Fitting a minibinder to a DUF7668 domain

A tryptophan on one of the target's helices offers a broad aromatic face to a binding partner. Beside it, strands present tyrosines, arginines, a histidine and a leucine, and the chain ends in a proline. The target is a DUF7668 domain-containing protein from Sphingomonadales, possibly just one domain of it, and the binder is a helical protein of 66 residues. Every structure and binding outcome here comes from a computer prediction, not a laboratory measurement.

Target sequence: MAEKDDAEHPIPLEWRPLLTNVAAAFVEGDFGLERGIEGVAPVDAETQEWIAESIDAYGETLAPLDPTVWERSCYSWDGANNHWRLLVDLTTVAEPVSDLVLHARLSDTDPPMLTIYAVYVP

Starting binder: DEEEEEEAIARVLYLLRSLLSDGAYADIEEEMVQTASFFLKRGDASEALFYLYVVRERQRERLARQ

Structure prediction before any mutation:
């Protein structure tokens, strides 16, 4: 059960497959998630362009998520907007845990919907 | 509401100015401004603020390792 407090928490096991699928799509260059992932909103053109530029500027090739990304990846509750904010560390070929972070939100709905906000180096 | 958004924008600008004046972030200044601006232009001041907190926390973690 996801917490609705001000603290950061590890990503729940039940959310990890969805995030792994998003990362896998990005590995294939599908930054707009055009192939569709159940539970994930399409990524608008401005956002997908920004994500592609951020990853290109980083200069490493994305790879499927290494299990160790979950050690630092976290969520927190945004009570003002009734959703969870997620920060998921990304994997590159050279780095199991890279400096790139996927910033997303997960709705407090049934079923929940994941929305991709950005990829950046914090 | 508008008052809460304005407060969030003010907090973003204040925190951004603080981080830009800190030499520890010199190598990512352009990226930090562009990313915060991206969120602000979309009306997502709270996400811009969150992003800046993450940047600051990652720097604090780096310093703690030293």
């Amino acid at each position: 059960m996801a917490e609705k407090d001000d603290a950061e928490h590890p990503i729940p096991l039940e959310w990890r497959p969805l995030l792994t699928n998003v990362a896998a799509a990005f590995v294939e260059g599908d930054f707009g998630l055009e192939r569709g992932i159940e539970g994930v909103a399409p990524v608008d053109a401005e956002t997908q362009e920004w994500i592609a530029e951020s990853i290109d500027a980083y200069g490493e090739t994305l790879a499927p998520l290494d299990p160790t990304v979950w050690e630092r990846s976290c969520y927190s509750w945004d009570g003002a907007n009734n959703h969870w904010r997620l920060l998921v560390d990304l994997t590159t070929v050279a780095e199991p845990v890279s400096d790139l972070v996927l910033h997303a939100r997960l709705s407090d709905t049934d079923p929940p919907m994941l929305t991709i906000y950005a990829v950046y180096v914090p | 509401d508008e008052e809460e958004e304005e407060e969030a924008i003010a907090r973003v600008l204040y925190l951004l100015r603080s981080l830009l004046s800190d030499g520890a972030y010199a190598d990512i200044e352009e990226e930090m401004v562009q990313t915060a601006s991206f969120f602000l232009k979309r009306g997502d001041a709270s996400e811009a603020l969150f992003y800046l907190y993450v940047v600051r926390e990652r720097q604090r973690e780096r310093l703690a390792r030293q």

At the outset, the binder's second helix lies against the target's Trp50, Tyr117 and Tyr120, while its third runs past the target's Arg85, Leu87 and His103 to Pro122. Each variant is made from, and compared with, the best design so far, called the baseline.

What does Q34E/E47R, in the second and third helices, do to the starting design? The variant is predicted to bind far more weakly, and it has no reliable placement on the target. Binder Gln34 originally rests against target Trp50, while binder Glu47 forms a salt bridge with target Arg85 and a hydrogen bond with His103. An arginine there would face another positive charge, a plausible cause, although the two replacements cannot be separated.

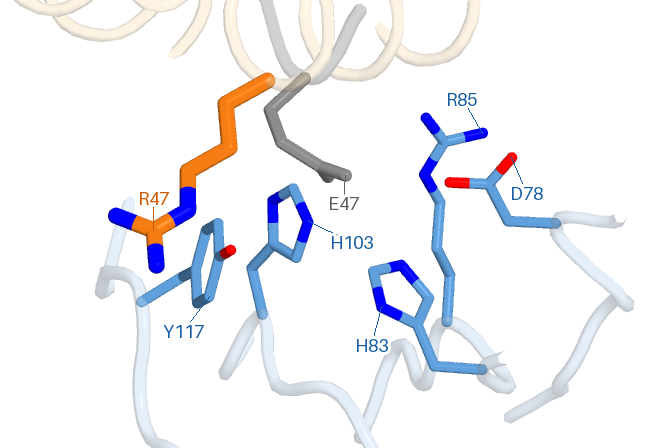
E47R, with the variant overlaid on the earlier pose, the old side chain gray, the new one orange, and target Asp78, His83, Arg85, His103 and Tyr117 blue. In every panel, a dashed line is a polar contact in that particular model; the text counts only contacts that most of the models share.

How does R42F fare on its own, late in the second helix? It comes out behind in the prediction. Binder Arg42 forms salt bridges with the target's Asp44 and Glu46, whereas phenylalanine only leans on Glu46. This acidic edge of the site probably suits a charged, hydrogen-bonding side chain better than a nonpolar ring.

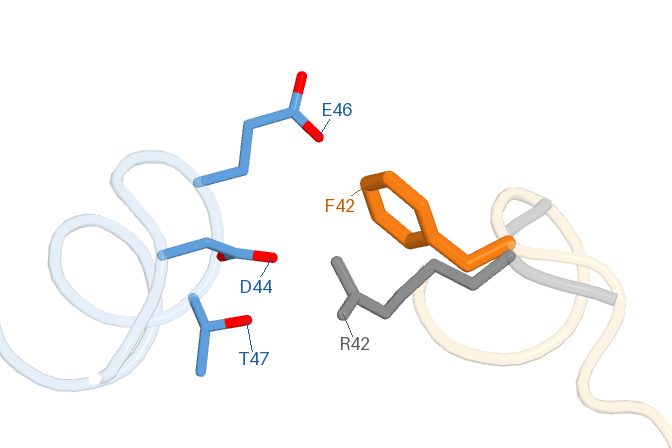
R42F beside target Asp44, Glu46 and Thr47.

What about D44N/S46E/F50I/R58D, spanning the third helix and the loop before it? Predicted binding is much worse, with no dependable pose. Binder Asp44 and Ser46 only graze the target in the baseline, but binder Phe50 sits against target Arg85, Leu87 and His103, and binder Arg58 pairs with target Asp89 while lying against Arg72 and Pro122. Isoleucine may cover less of the strand surface than the ring does, and an aspartate at 58 might repel Asp89. Neither idea is tested alone.

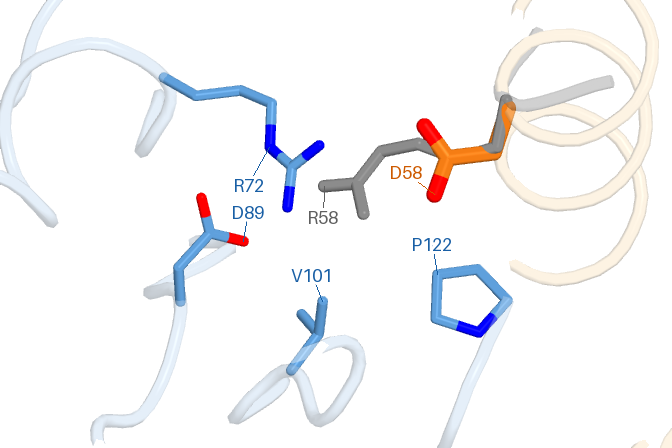
R58D, overlaid on the earlier pose, near target Arg72, Asp89, Val101 and Pro122.

Where does I9A/Y51F/V55A leave the design? This variant is predicted to bind more tightly and becomes the baseline. Binder position 9, in the first helix, has no lasting contact with the target either way. In the third helix, Phe51 keeps the tyrosine's contact with target Tyr120 and also reaches Pro122, which the smaller Ala55 still touches. Binder Arg42 also settles against target Glu46. Dropping a hydroxyl and trimming a neighbor may let the helix fit these rings more snugly, but the credit belongs to the set.

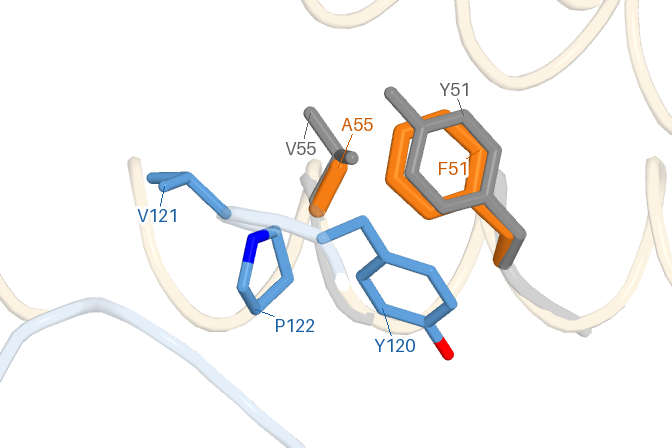
Y51F and V55A next to target Tyr120, Val121 and Pro122.

What follows from Q34M/R58K/R62E, in the second and third helices? The variant falls far behind in the prediction and cannot be placed with confidence. Binder Gln34 only brushes target Trp50 by now, and lysine keeps the positive charge at binder position 58. Binder Arg62, however, donates a hydrogen bond to the backbone of target Pro122, which a charged glutamate cannot do. That loss is one possible explanation.

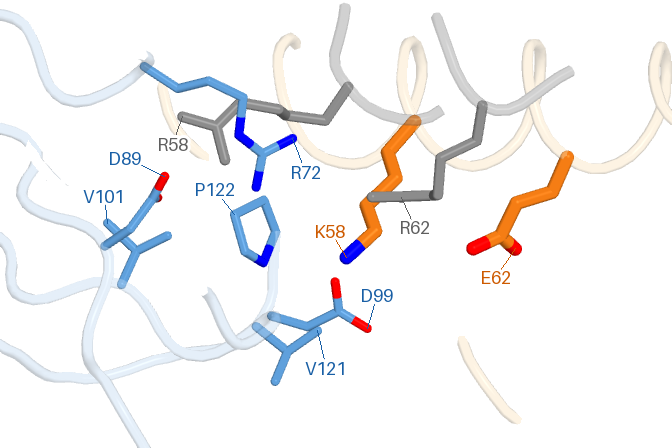
R58K and R62E near target Arg72, Asp89, Asp99, Val101, Val121 and Pro122.

How does the binder respond to R42N/S46Q/R58Y, in the same two helices? It is predicted to bind much worse, and its position becomes uncertain. In the baseline, binder Arg42 engages target Asp44, Glu46 and Thr47, which a short, neutral asparagine is unlikely to match. Tyrosine at binder position 58 cannot form the salt bridge to target Asp89, and binder Ser46 has only a glancing contact with target Arg85 to lose. The blame cannot be divided among them.

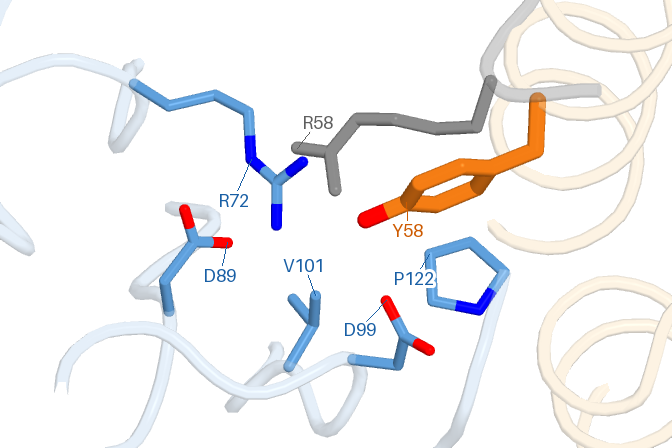
R58Y, overlaid on the earlier pose, among target Arg72, Asp89, Asp99, Val101 and Pro122.

And A55V/R58W, about a turn apart on the third helix? Modelled binding is far weaker, with no trustworthy pose. Both binder positions adjoin target Pro122, and both replacements add bulk. Crowding is a reasonable guess, but the starting design accommodates Val55, so suspicion falls more on the tryptophan or on the combination.

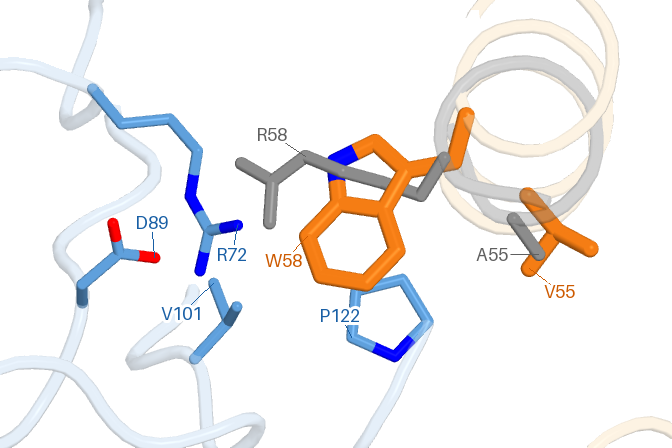
R58W and A55V around target Arg72, Asp89, Val101 and Pro122.

What happens with D1N/F38E, at the binder's tip and in its second helix? The pair comes out ahead in the prediction and is carried forward. Binder residue 1 makes no steady contact. Glu38 lies against target Trp50 as the phenylalanine did, despite bringing a negative charge near target Glu46. Binder Phe39 and Arg42 now reach Trp50 too, and binder Glu61 pairs with target Arg72, while hydrogen bonds to target Thr47 and His103 disappear. Removing the ring may give its neighbors room at the tryptophan.

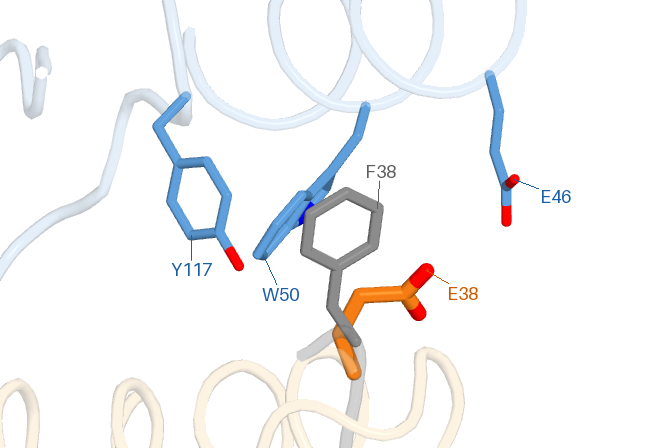
F38E with target Glu46, Trp50 and Tyr117.

What is the effect of A8I/E31N/D44E/A45L, spread over all three helices and a loop? The variant is predicted to bind more weakly. Binder positions 8 and 45 stay clear of the target, and Asn31 keeps the glutamate's hydrogen bond to the backbone of target Val121. In the loop, binder Asp44 has a salt bridge to target Arg105 and a hydrogen bond to Tyr117, but the longer Glu44 merely skims Tyr117. Binder Arg42 also loses its salt bridge to target Glu46. These losses may outweigh the restored hydrogen bonds to target Thr47 and His103.

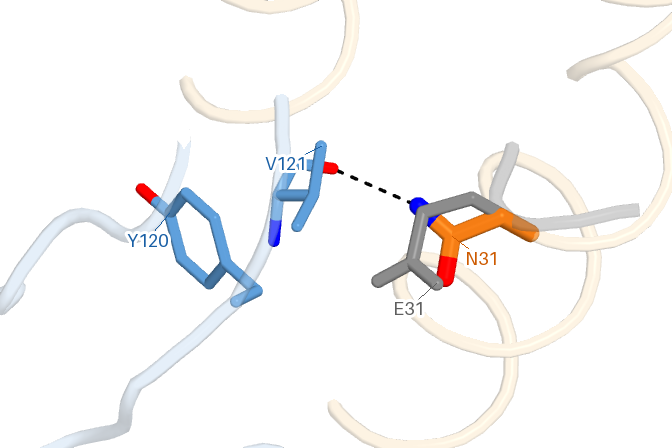
E31N beside target Tyr120 and Val121.

How does E31R/R42N/E61W, in the second and third helices, compare? It lands far behind in the prediction. Binder Arg31 preserves the contacts with target Val121. Binder Asn42 hardly reaches target Glu46, giving up the arginine's salt bridge, backbone hydrogen bond and contact with Trp50. Binder Trp61 lies against target Arg72 where glutamate formed a salt bridge. The losses at 42 fit the earlier R42F result, though position 61 may contribute.

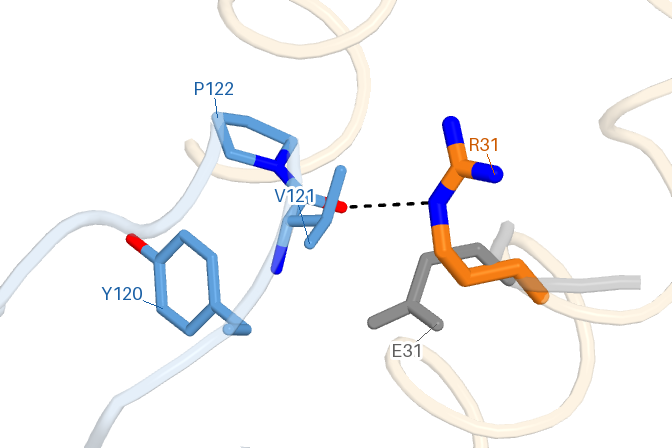
E31R near target Tyr120, Val121 and Pro122.

What does E31N do alone, early in the second helix? It is predicted to bind better and becomes the baseline. Binder Asn31 holds the hydrogen bond to the backbone of target Val121 but no longer rests against that residue, so the contacts do not explain the gain. Perhaps a short, neutral amide makes the bond at less cost. The result also suggests that the earlier setback with E31N came from the accompanying replacements.

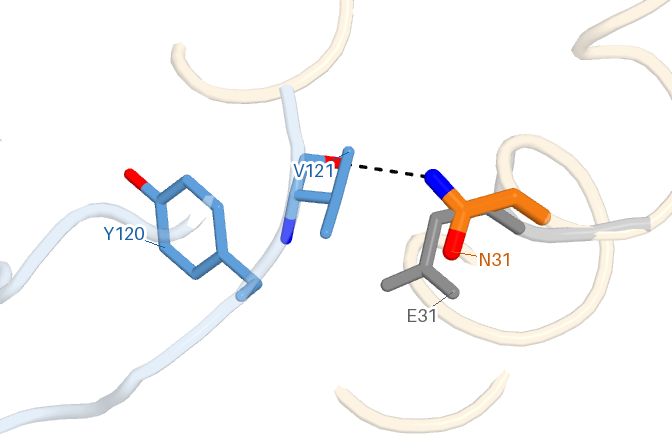
E31N with target Tyr120 and Val121.

What comes of E47R/F51W/R65Q, all in the third helix? Predicted binding is far weaker, and no convincing pose emerges. In this baseline, binder Glu47 bridges target Arg85 and Arg105, so reversing its charge would turn attraction into repulsion. Tryptophan may also be too large where binder Phe51 meets target Tyr120 and Pro122. Any relief from removing binder Arg65's charge near target Arg72 is evidently not enough.

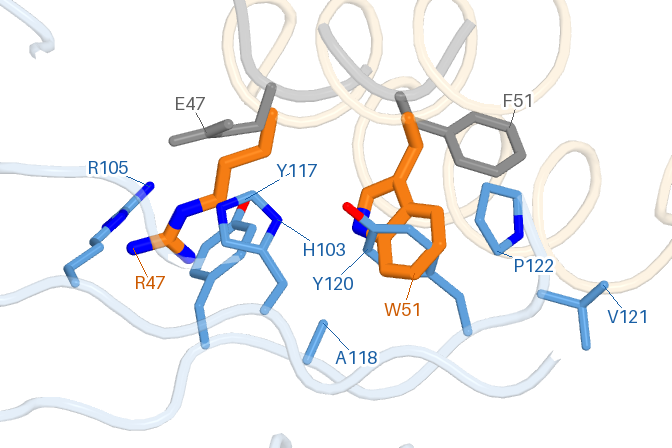
E47R and F51W, overlaid on the earlier pose, with target His103, Arg105, Tyr117, Ala118, Tyr120, Val121 and Pro122.

What of E47K/F51I/E61D, on the same helix? This set is predicted to bind far worse and also lacks a reliable placement. Lysine again puts a positive charge by the target's Arg85 and Arg105. Isoleucine removes the binder's ring beside target Tyr120, and the shorter Asp61 may struggle to reach target Arg72. The repeated losses point toward position 47, although it never changes alone.

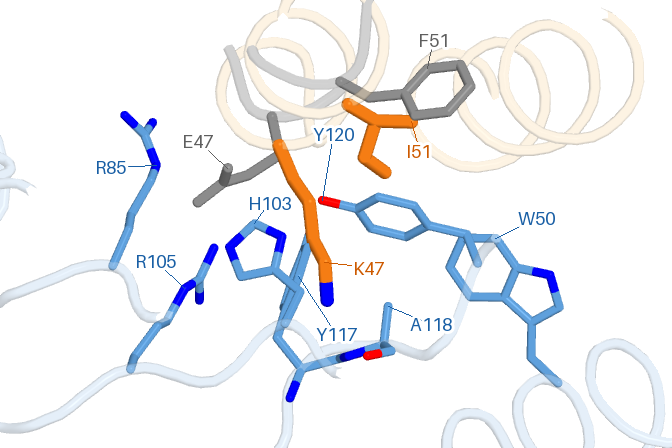
E47K and F51I, overlaid on the earlier pose, with target Trp50, Arg85, His103, Arg105, Tyr117, Ala118 and Tyr120.

Where does T35V/E57R stand, with one replacement in each contacting helix? It comes out far behind in the prediction. Binder Val35 adds target Trp50 to the threonine's contact with Tyr120, and binder Arg57 turns a like-charge approach to target Glu8 into a salt bridge. Hydrogen bonds to target Thr47 and His103 return as well. Yet binder Val54 leaves target Pro122, and binder Glu61 loses target Arg72. The third helix may have shifted, a reminder that attractive local contacts need not improve the whole.

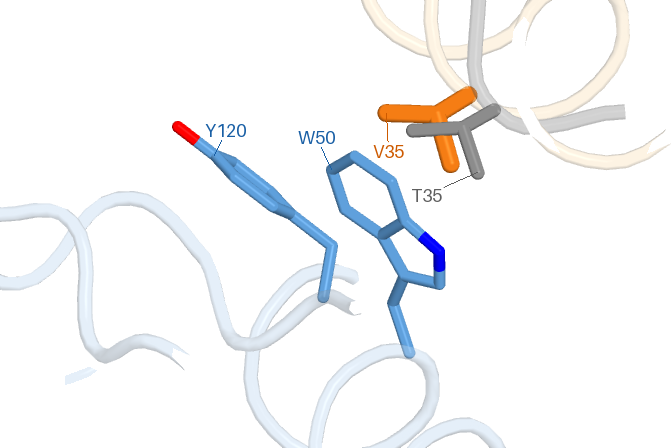
T35V near target Trp50 and Tyr120.

How about T35V/A36V/S46D/R58S, across those two helices? The variant is predicted to bind more tightly and is adopted as the baseline. Binder Val35 again touches target Trp50 and Tyr120, which casts suspicion on E57R in the previous variant. Binder Val36 makes no regular contact, and Asp46 lightly approaches target Asn81, Arg85 and Arg105. Binder Ser58 stays against target Pro122, giving up both the salt bridge to Asp89 and the like-charge encounter with Arg72.

Elsewhere, binder Phe39 and Glu47 gain contacts with target His103, while binder Asp44 loses its polar links to target Arg105 and Tyr117. Neither those links nor Arg58 is therefore indispensable. A small, neutral residue at 58 may ease the fit, though no replacement here is isolated.

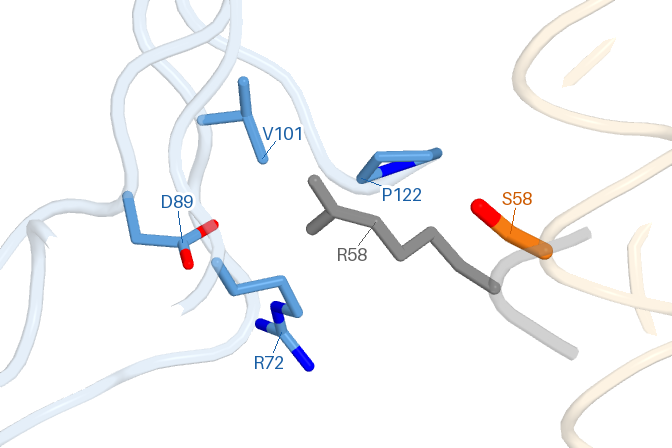
R58S among target Arg72, Asp89, Val101 and Pro122.

What does R42M/F51I/A55V/R62V bring to the second and third helices? Binding is predicted to be much weaker, with the pose left unresolved. Methionine cannot reproduce binder Arg42's hydrogen bond to the backbone of target Glu46, nor can valine replace binder Arg62's bond to target Pro122. The branched residues at binder positions 51 and 55 also reshape the surface facing target Tyr120 and Pro122. Any of these could matter.

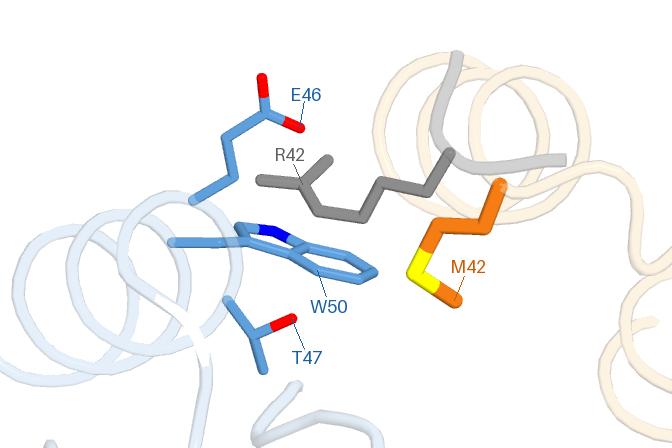
R42M beside target Glu46, Thr47 and Trp50.

The best design overall carries D1N/I9A/E31N/T35V/A36V/F38E/S46D/Y51F/V55A/R58S. It is predicted to bind far better than the starting design, and its interface is modelled with confidence.

Final binder: NEEEEEEAAARVLYLLRSLLSDGAYADIEENMVQVVSEFLKRGDADEALFFLYVARESQRERLARQ

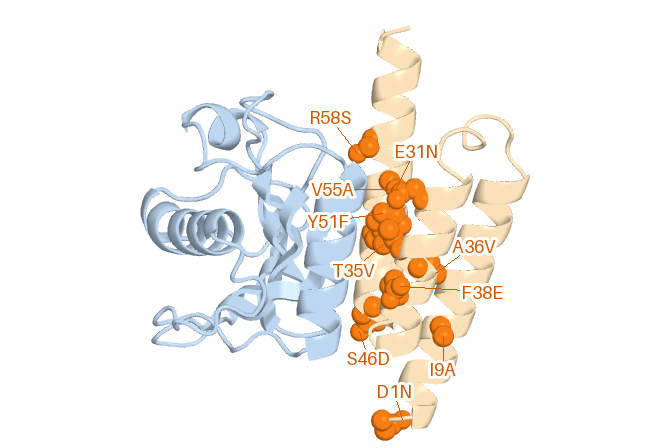
The whole final complex, with the target pale blue, the binder pale orange, and side chains that differ from the start as orange spheres.

The predictions favor a second helix that covers the target's Trp50 and Tyr120. Binder Val35 and Phe39 supply nonpolar surface, with Phe39 also reaching target His103, Tyr117 and Ala118, while position 38 needs no ring. Single replacements support asparagine over glutamate at binder position 31, by the backbone of target Val121, and arginine over phenylalanine at 42, where length and hydrogen bonding appear to suit target Glu46 and Trp50.

On the third helix, the predictions favor glutamate at 47, facing target Arg85, His103 and Arg105, and phenylalanines at 50, over target Leu87, and 51, against target Tyr120. Around target Pro122 they favor the binder's compact Val54, Ala55 and Ser58, with Arg62 bonding to the backbone. They argue against a positive charge at 47, a short or nonpolar residue at 42, isoleucine in place of either ring, and large aromatics at 58. Most of these warnings come from combined replacements, so they remain inferences about each position.